# Editing a minibinder against a flavin reductase like protein

Our target was a flavin reductase like domain-containing protein from Actinomycetes.

Target sequence: MQTSSAAGVRHTFAAYPTGLALIAAEVDGRDEAMLANSFTSVSLDPPLVSMAFTHTSTTWPQLRRARELGITILGESHAHLVAQLRLSGPARLAGIVLDRATAQARLLPRAAATLIVRPYRHIPAGDHELVLFEVVDHQRDDDAAPLTYHDRHICALHHEQK

Starting binder: DDDDDEEERKKLFKILKKLLKKLLKKLKKKAKRTGDERIIKLYENSKAFYEWIVKKNIPSSEEILAVFNTVVSELEYLQ

The two are predicted to dock like this:
């Protein structure tokens, strides 16, 4: 069955661990934000990153209208926010304050890393849109442990030695 | 069994809703006292959630607890 085939593929993909990123911007006077586990670095010159957005997303069409966006690489201090950031409607950002990095770009404080980005290219990719973003500013907290996402589980990644 | 769990969830929801309302009152007072833009935004976002649930959109107890804990954590951080 088509559903079982898609569920089987999704299960296999879940074996691959990723980080977690929040992409956020103010659009029409409102902060819009969504989590994604598809963040990937692409190029250093120009500096490019990518994220993929399902065509069924109700948040990406709003974020897509922003000229500048913030990308936050979540750290262990954000572990308690992840369940909330997956909610829909007013619950998603309730109790969460995003830093105003630029007129439109929004960032989550206490991050492992942050980027300010501008749309570079949109690429149709099956049931998703793959979007390249040019990085126009970046910051990293070397002391912050990033969150990882694997099989729907989240944990902080710590280097044991050194 | 399922009915008992649902009644317990309804009771928990009522308690958490009352606690969230009390937290919002404290947050409103702090926003007025300080004028801090970040605290004002925290209040406005949390109030929007509270008004959403008052309109009979009943989130799970886990969702309410998550929002409540987030507001408390962010308020402590903004101190």
């Amino acid at each position: 069955m088509q559903t079982s085939s898609a569920a089987g593929v999704r299960h296999t993909f879940a074996a691959y661990p990723t980080g977690l990123a929040l992409i956020a911007a103010e659009v029409d006077g409102r902060d819009e934000a969504m989590l994604a586990n598809s963040f990937t670095s692409v190029s250093l010159d120009p500096p490019l990153v990518s994220m993929a957005f399902t065509h069924t997303s109700t948040t990406w069409p709003q974020l897509r209208r922003a000229r500048e966006l913030g990308i936050t690489i979540l750290g262990e201090s954000h572990a308690h926010l992840v369940a909330q950031l997956r909610l829909s409607g007013p619950a998603r950002l309730a109790g969460i304050v995003l830093d105003r990095a630029t007129a439109q770009a929004r960032l989550l404080p206490r991050a492992a890393a942050t980027l300010i980005v501008r749309p570079y290219r949109h690429i149709p990719a099956g049931d998703h849109e793959l979007v390249l973003f040019e990085v126009v500013d970046h910051q990293r907290d070397d002391d912050a442990a990033p969150l990882t996402y694997h099989d729907r589980h989240i944990c902080a990644l710590h280097h044991e030695q050194k | 069994d399922d009915d008992d769990d649902e009644e317990e969830r309804k009771k928990l929801f009522k308690i958490l809703k009352k606690l969230l309302k009390k937290l919002l009152k404290k947050l409103k007072k702090k926003a007025k006292r300080t004028g801090d833009e970040r605290i004002i935004k925290l209040y406005e976002n949390s109030k929007a959630f509270y008004e959403w649930i008052v309109k009979k959109n009943i989130p799970s107890s886990e969702e309410i607890l998550a929002v409540f804990n987030t507001v408390v954590s962010e308020l402590e951080y903004l101190q």

Every structure and binding outcome here was predicted from modelled interfaces, and none was measured.

## 1. V67→Q

Introduced into the binder's third helix, V67→Q was a predicted setback for binding. Neither the starting design nor this candidate docked convincingly, so we had no contacts to explain why. The starting design remained the parent.

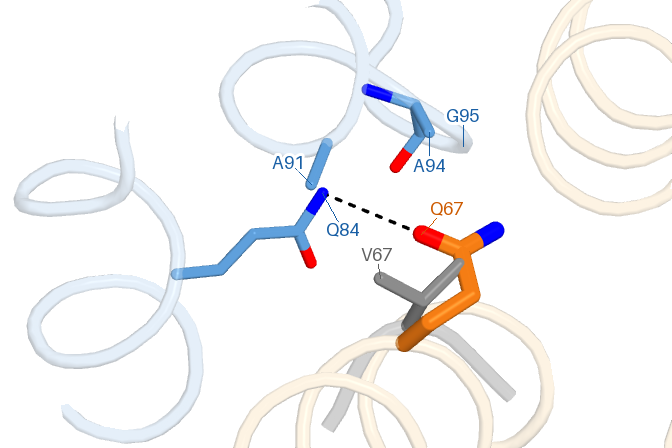
V67→Q near target Q84, A91, A94 and G95, with the old side chain gray, the new one orange and the target's residues blue. These views use one predicted model apiece and draw its polar contacts as dashes; the text counts only contacts that most of the models share.

## 2. F49→N

The F49→N edit, in the binder's second helix, reduced predicted affinity for the target. A large aromatic ring gave way to a small polar amide, perhaps costing useful hydrophobic surface. The pose stayed uncertain, and we kept the parent.

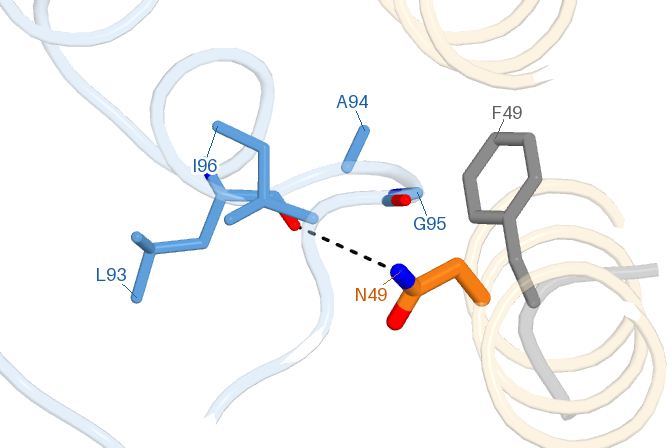
F49→N near target L93, A94, G95 and I96, with the old binder overlaid on the new pose.

## 3. V71→A

V71→A probably impaired binding, according to the model. Alanine left less bulk at this position in the binder's third helix, but with no reliable placement before or after, we could not say what that bulk had supported. The edit was dropped.

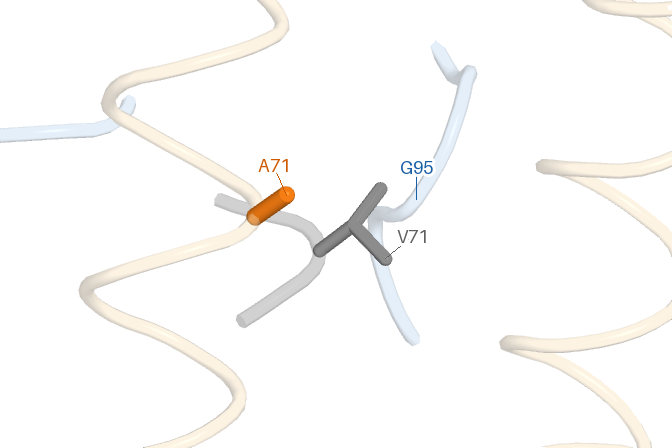
V71→A beside target G95.

## 4. N45→I

Under N45→I, computed affinity went down. Isoleucine removed this second-helix side chain's ability to form hydrogen bonds, which may have mattered, although the binder still had no clear docking position. The parent stayed.

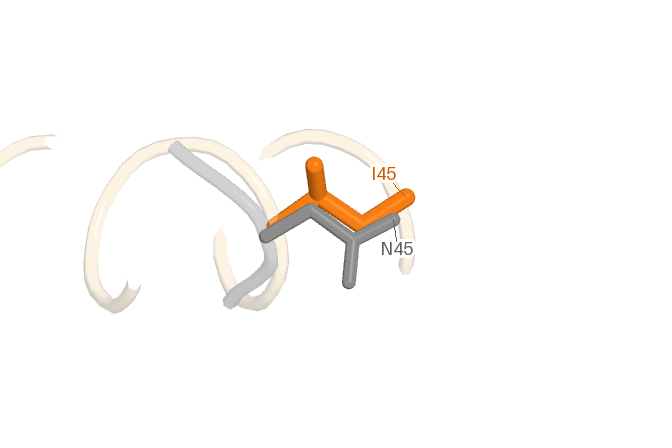
N45→I with the old binder overlaid on the new pose and no target residue close enough to draw.

## 5. V71→Q

Predicted affinity after V71→Q stood about level with that of the parent. Glutamine was tolerated where alanine had not been, suggesting that size mattered more than polarity here. The pose remained unresolved, and we kept valine.

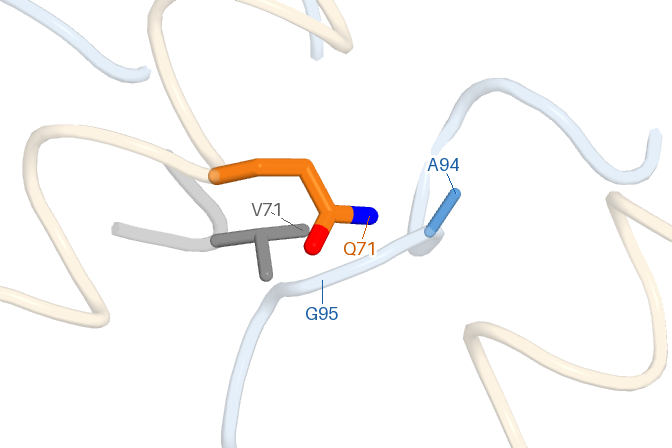
V71→Q near target A94 and G95.

## 6. F49→A

In this binder, F49→A was a setback for modelled binding. Alanine suits a helix well, yet it fared worse, as asparagine had. The missing ring was a plausible cause, though no dependable contacts supported that reading. F49 stayed.

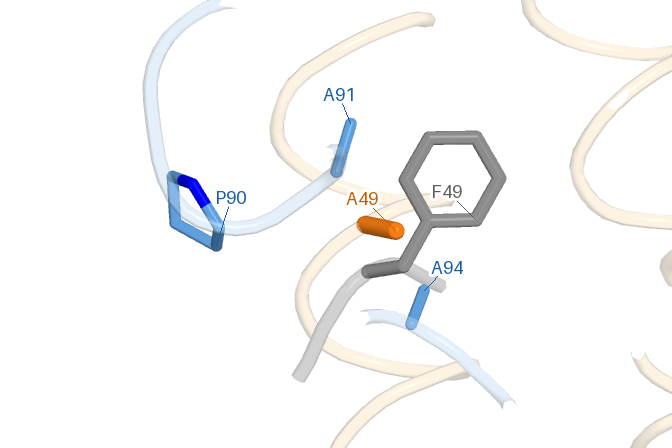
F49→A near target P90, A91 and A94.

## 7. F49→L

The F49→L edit lowered expected affinity. Leucine kept a sizeable nonpolar side chain, so hydrophobicity alone apparently could not replace phenylalanine. This candidate also lacked a settled pose and was set aside.

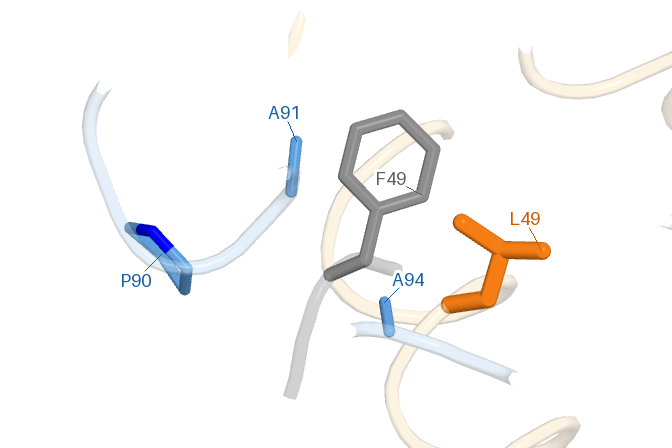
F49→L near target P90, A91 and A94.

## 8. S46→K

S46→K probably weakened binding in the model. A long, positively charged side chain replaced a small one in the binder's second helix. Size or charge could have been responsible, but the docking was too uncertain to tell. We kept serine.

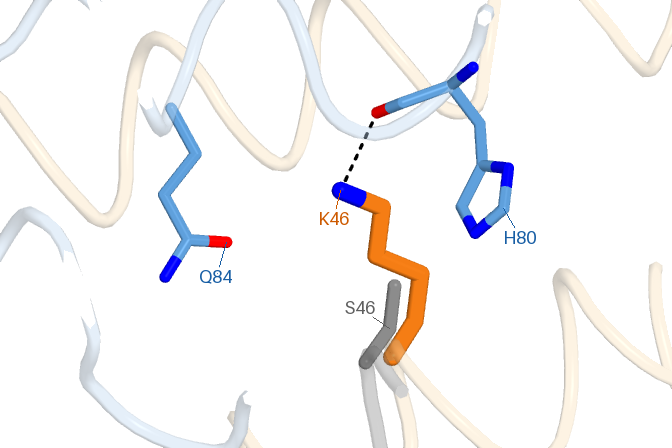
S46→K near target H80 and Q84, with the old binder overlaid on the new pose.

## 9. F49→R

With F49→R, predicted affinity fell. Arginine is large, but it is flexible and charged, so bulk alone did not seem sufficient either. No trustworthy pose emerged, and the parent was unchanged.

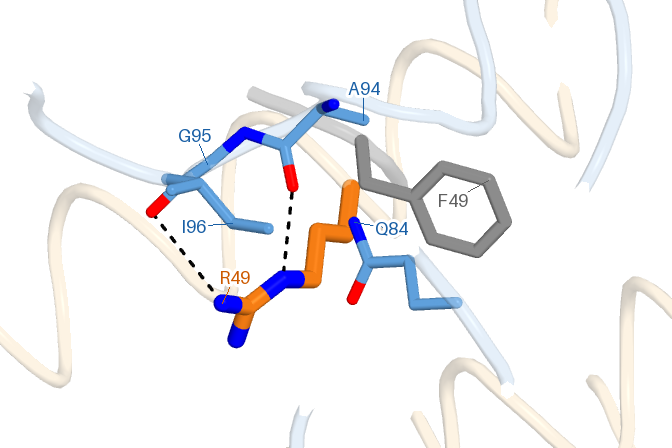
F49→R near target Q84, A94, G95 and I96, with the old binder overlaid on the new pose.

## 10. S46→A

Computed affinity after S46→A stood roughly level with the parent's. The parent had no firm placement, while the new alanine just grazed target G95. Alongside the lysine result, this suggested that position 46 suited a small residue, with or without a hydroxyl. The edit was not carried forward.

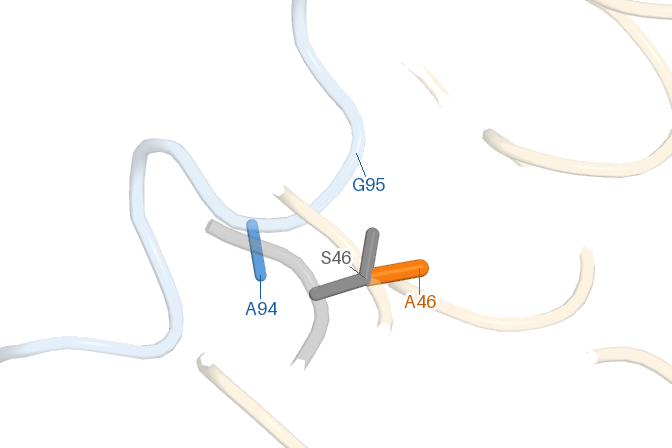
S46→A near target A94 and G95.

## 11. F49→I

Introduced into the parent, F49→I set predicted binding back, again without a credible pose. Like the other replacements here, isoleucine lacked a flat aromatic face, which may have been what the position needed. We retained phenylalanine.

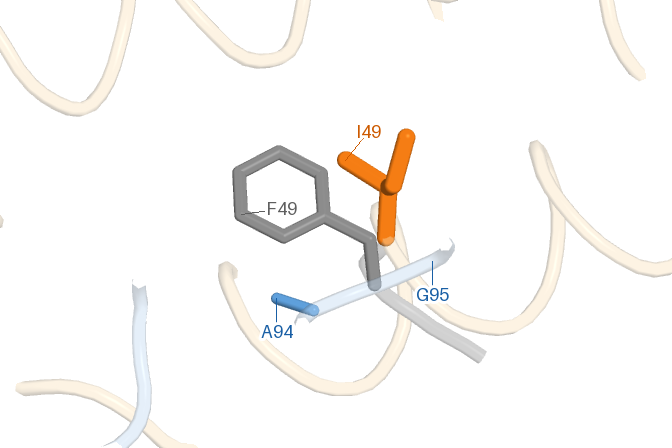
F49→I near target A94 and G95, with the old binder overlaid on the new pose.

## 12. N45→T

The N45→T edit enhanced predicted affinity for the target. Where the parent had offered no reliable contacts, T45 rested against target A94 and hydrogen-bonded to the backbone of G95, both in a loop.

Why might threonine suit this spot? Its methyl group can meet a small nonpolar residue, while its hydroxyl can reach the backbone that a glycine leaves accessible. Isoleucine is similarly branched but larger and without a hydroxyl, and asparagine is polar but has no methyl. The compact combination may have made the difference. This candidate became the parent.

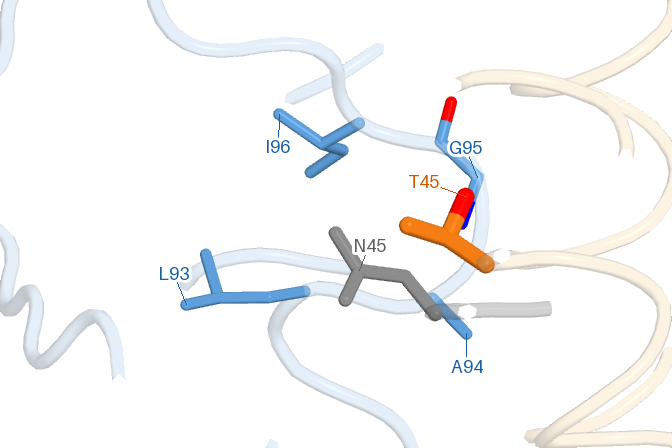
N45→T near target L93, A94, G95 and I96.

## 13. L27→I

L27→I probably improved binding, and by a large predicted margin. Yet this residue, in the binder's first helix, made no lasting contact with the target as either leucine or isoleucine.

What changed was the pose. Binder R38 came to lie against target V97, K41 left V97 for a salt bridge with target D31, and W52 settled on target A91. Meanwhile, binder V67 lost its packing against A94, and T45 lost its hydrogen bond to the G95 backbone.

Moving the side chain's branch point may have altered how the helices fitted together, though the contacts did not establish a cause. We carried I27 forward with T45.

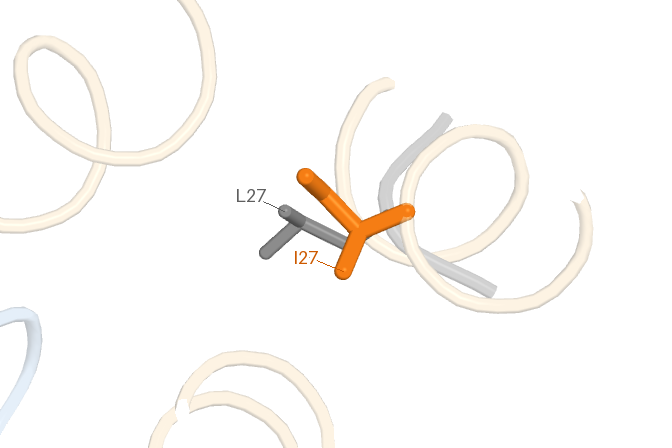
L27→I with the old binder overlaid on the new pose and no target residue close enough to draw.

## 14. L65→R

Under L65→R, modelled affinity went down sharply. In the binder's third helix, leucine had only brushed target H80 and A83, and arginine held no persistent contact.

The pose moved, and the losses appeared elsewhere. Binder E62 came off target L87, N69 lost its hydrogen bond to target Q84, and T70 lost its bond to the A94 backbone. The T45 bond to G95 and the V67 contact with A94 returned, but evidently did not compensate. Leucine may have helped seat this helix in a way that a long, charged residue could not. The parent stayed.

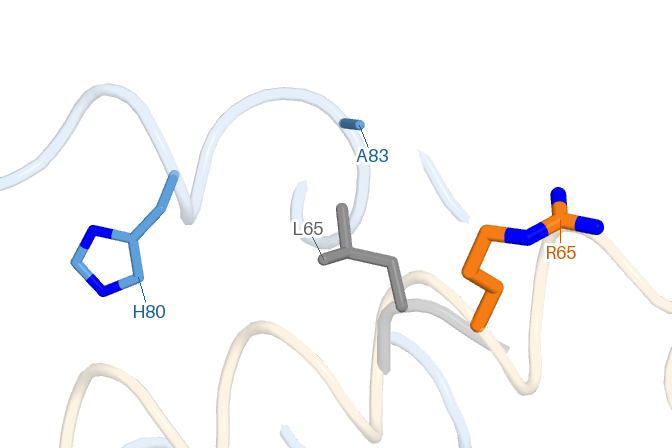
L65→R near target H80 and A83.

## 15. A66→S

Expected affinity after A66→S stood far below that of the parent. Alanine, in the binder's third helix, had sat snugly against Q84 in a target helix, whereas serine only skimmed Q84 and L87. Binder T70 also lost its hydrogen bond to the A94 backbone.

A hydroxyl is costly to bury without a partner, and serine favors helices less than alanine does. Either could have loosened the fit. We kept A66.

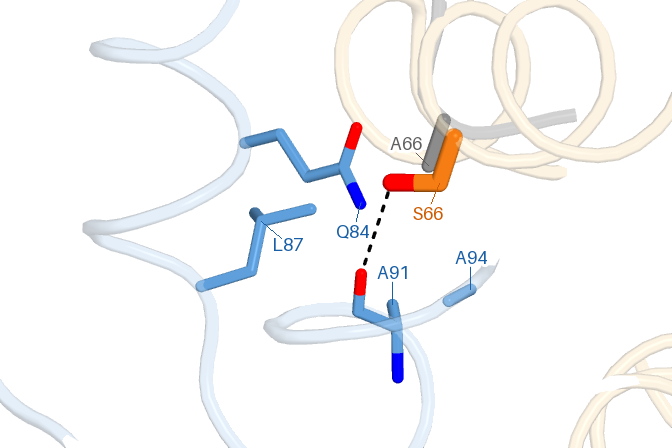
A66→S near target Q84, L87, A91 and A94.

## 16. K41→Q

Introduced into the binder's second helix, K41→Q was an improvement for predicted binding. Lysine had formed a salt bridge with D31, on a target strand. Glutamine gave that up, packed against target V97 and hydrogen-bonded to the backbone of L98. Binder T45 also regained its bond to the G95 backbone.

Exposed salt bridges often contribute little, because water competes for both charges. The shorter, neutral amide may have gained more by fitting closely along the loop. This edit was kept.

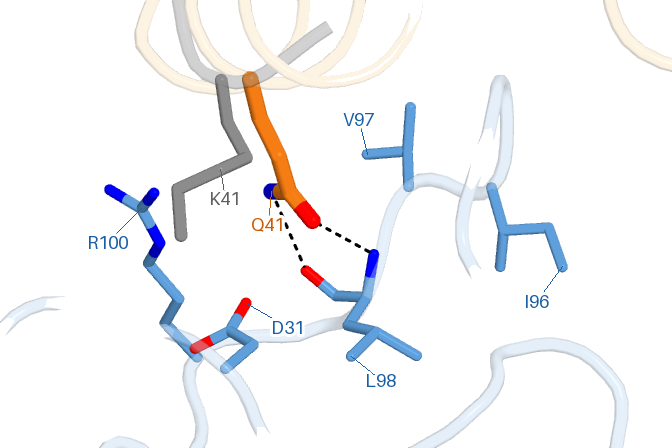
K41→Q near target D31, I96, V97, L98 and R100.

## What the predictions favored

The best design combined L27→I, K41→Q and N45→T. Its predicted binding was far better than that of the start, and its interface was modelled with confidence.

Final binder: DDDDDEEERKKLFKILKKLLKKLLKKIKKKAKRTGDERIIQLYETSKAFYEWIVKKNIPSSEEILAVFNTVVSELEYLQ

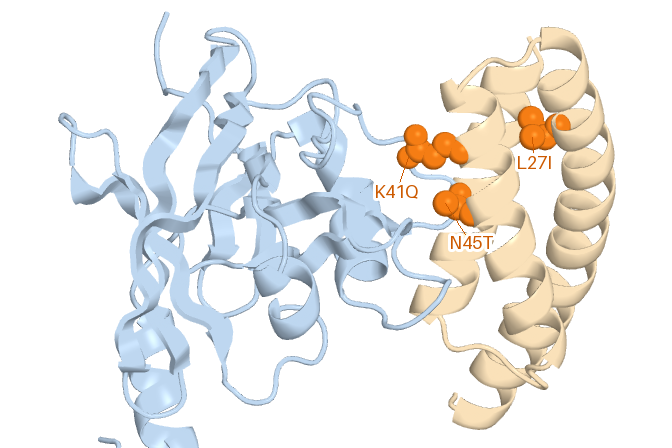
The whole final complex, with the target pale blue, the binder pale orange and the side chains that differ from the start as orange spheres.

So what did this target want? The predictions favored two helices laid along its loop from L87 to R100 and the neighboring helical residues H80 and Q84.

On the binder's second helix, they favored neutral polar side chains able to reach the loop's backbone: Q41 at L98 and T45 at G95. Aromatic F49 and W52 covered target P90 and A91, with F49 also reaching A94. Binder R38 packed against V97, L42 lay over G95, and E37 formed a salt bridge with R100.

On the third helix, the models preferred small, nonpolar A66 against target Q84. Polar residues supplied hydrogen bonds: N69 to Q84 and the H80 backbone, T70 to the A94 backbone, and S73 to the G95 backbone. Binder E62 and E63 rested on L87, and Y77 on V97. Of these third-helix contacts, only position 66 was tested by an edit.

The predictions also favored isoleucine at 27 and leucine at 65, despite little or no direct contact. Above all, they argued against arginine at 65 and serine at 66. In the uncertainly docked starting design, they also discouraged every replacement tried for F49, along with isoleucine at 45, lysine at 46, glutamine at 67 and alanine at 71.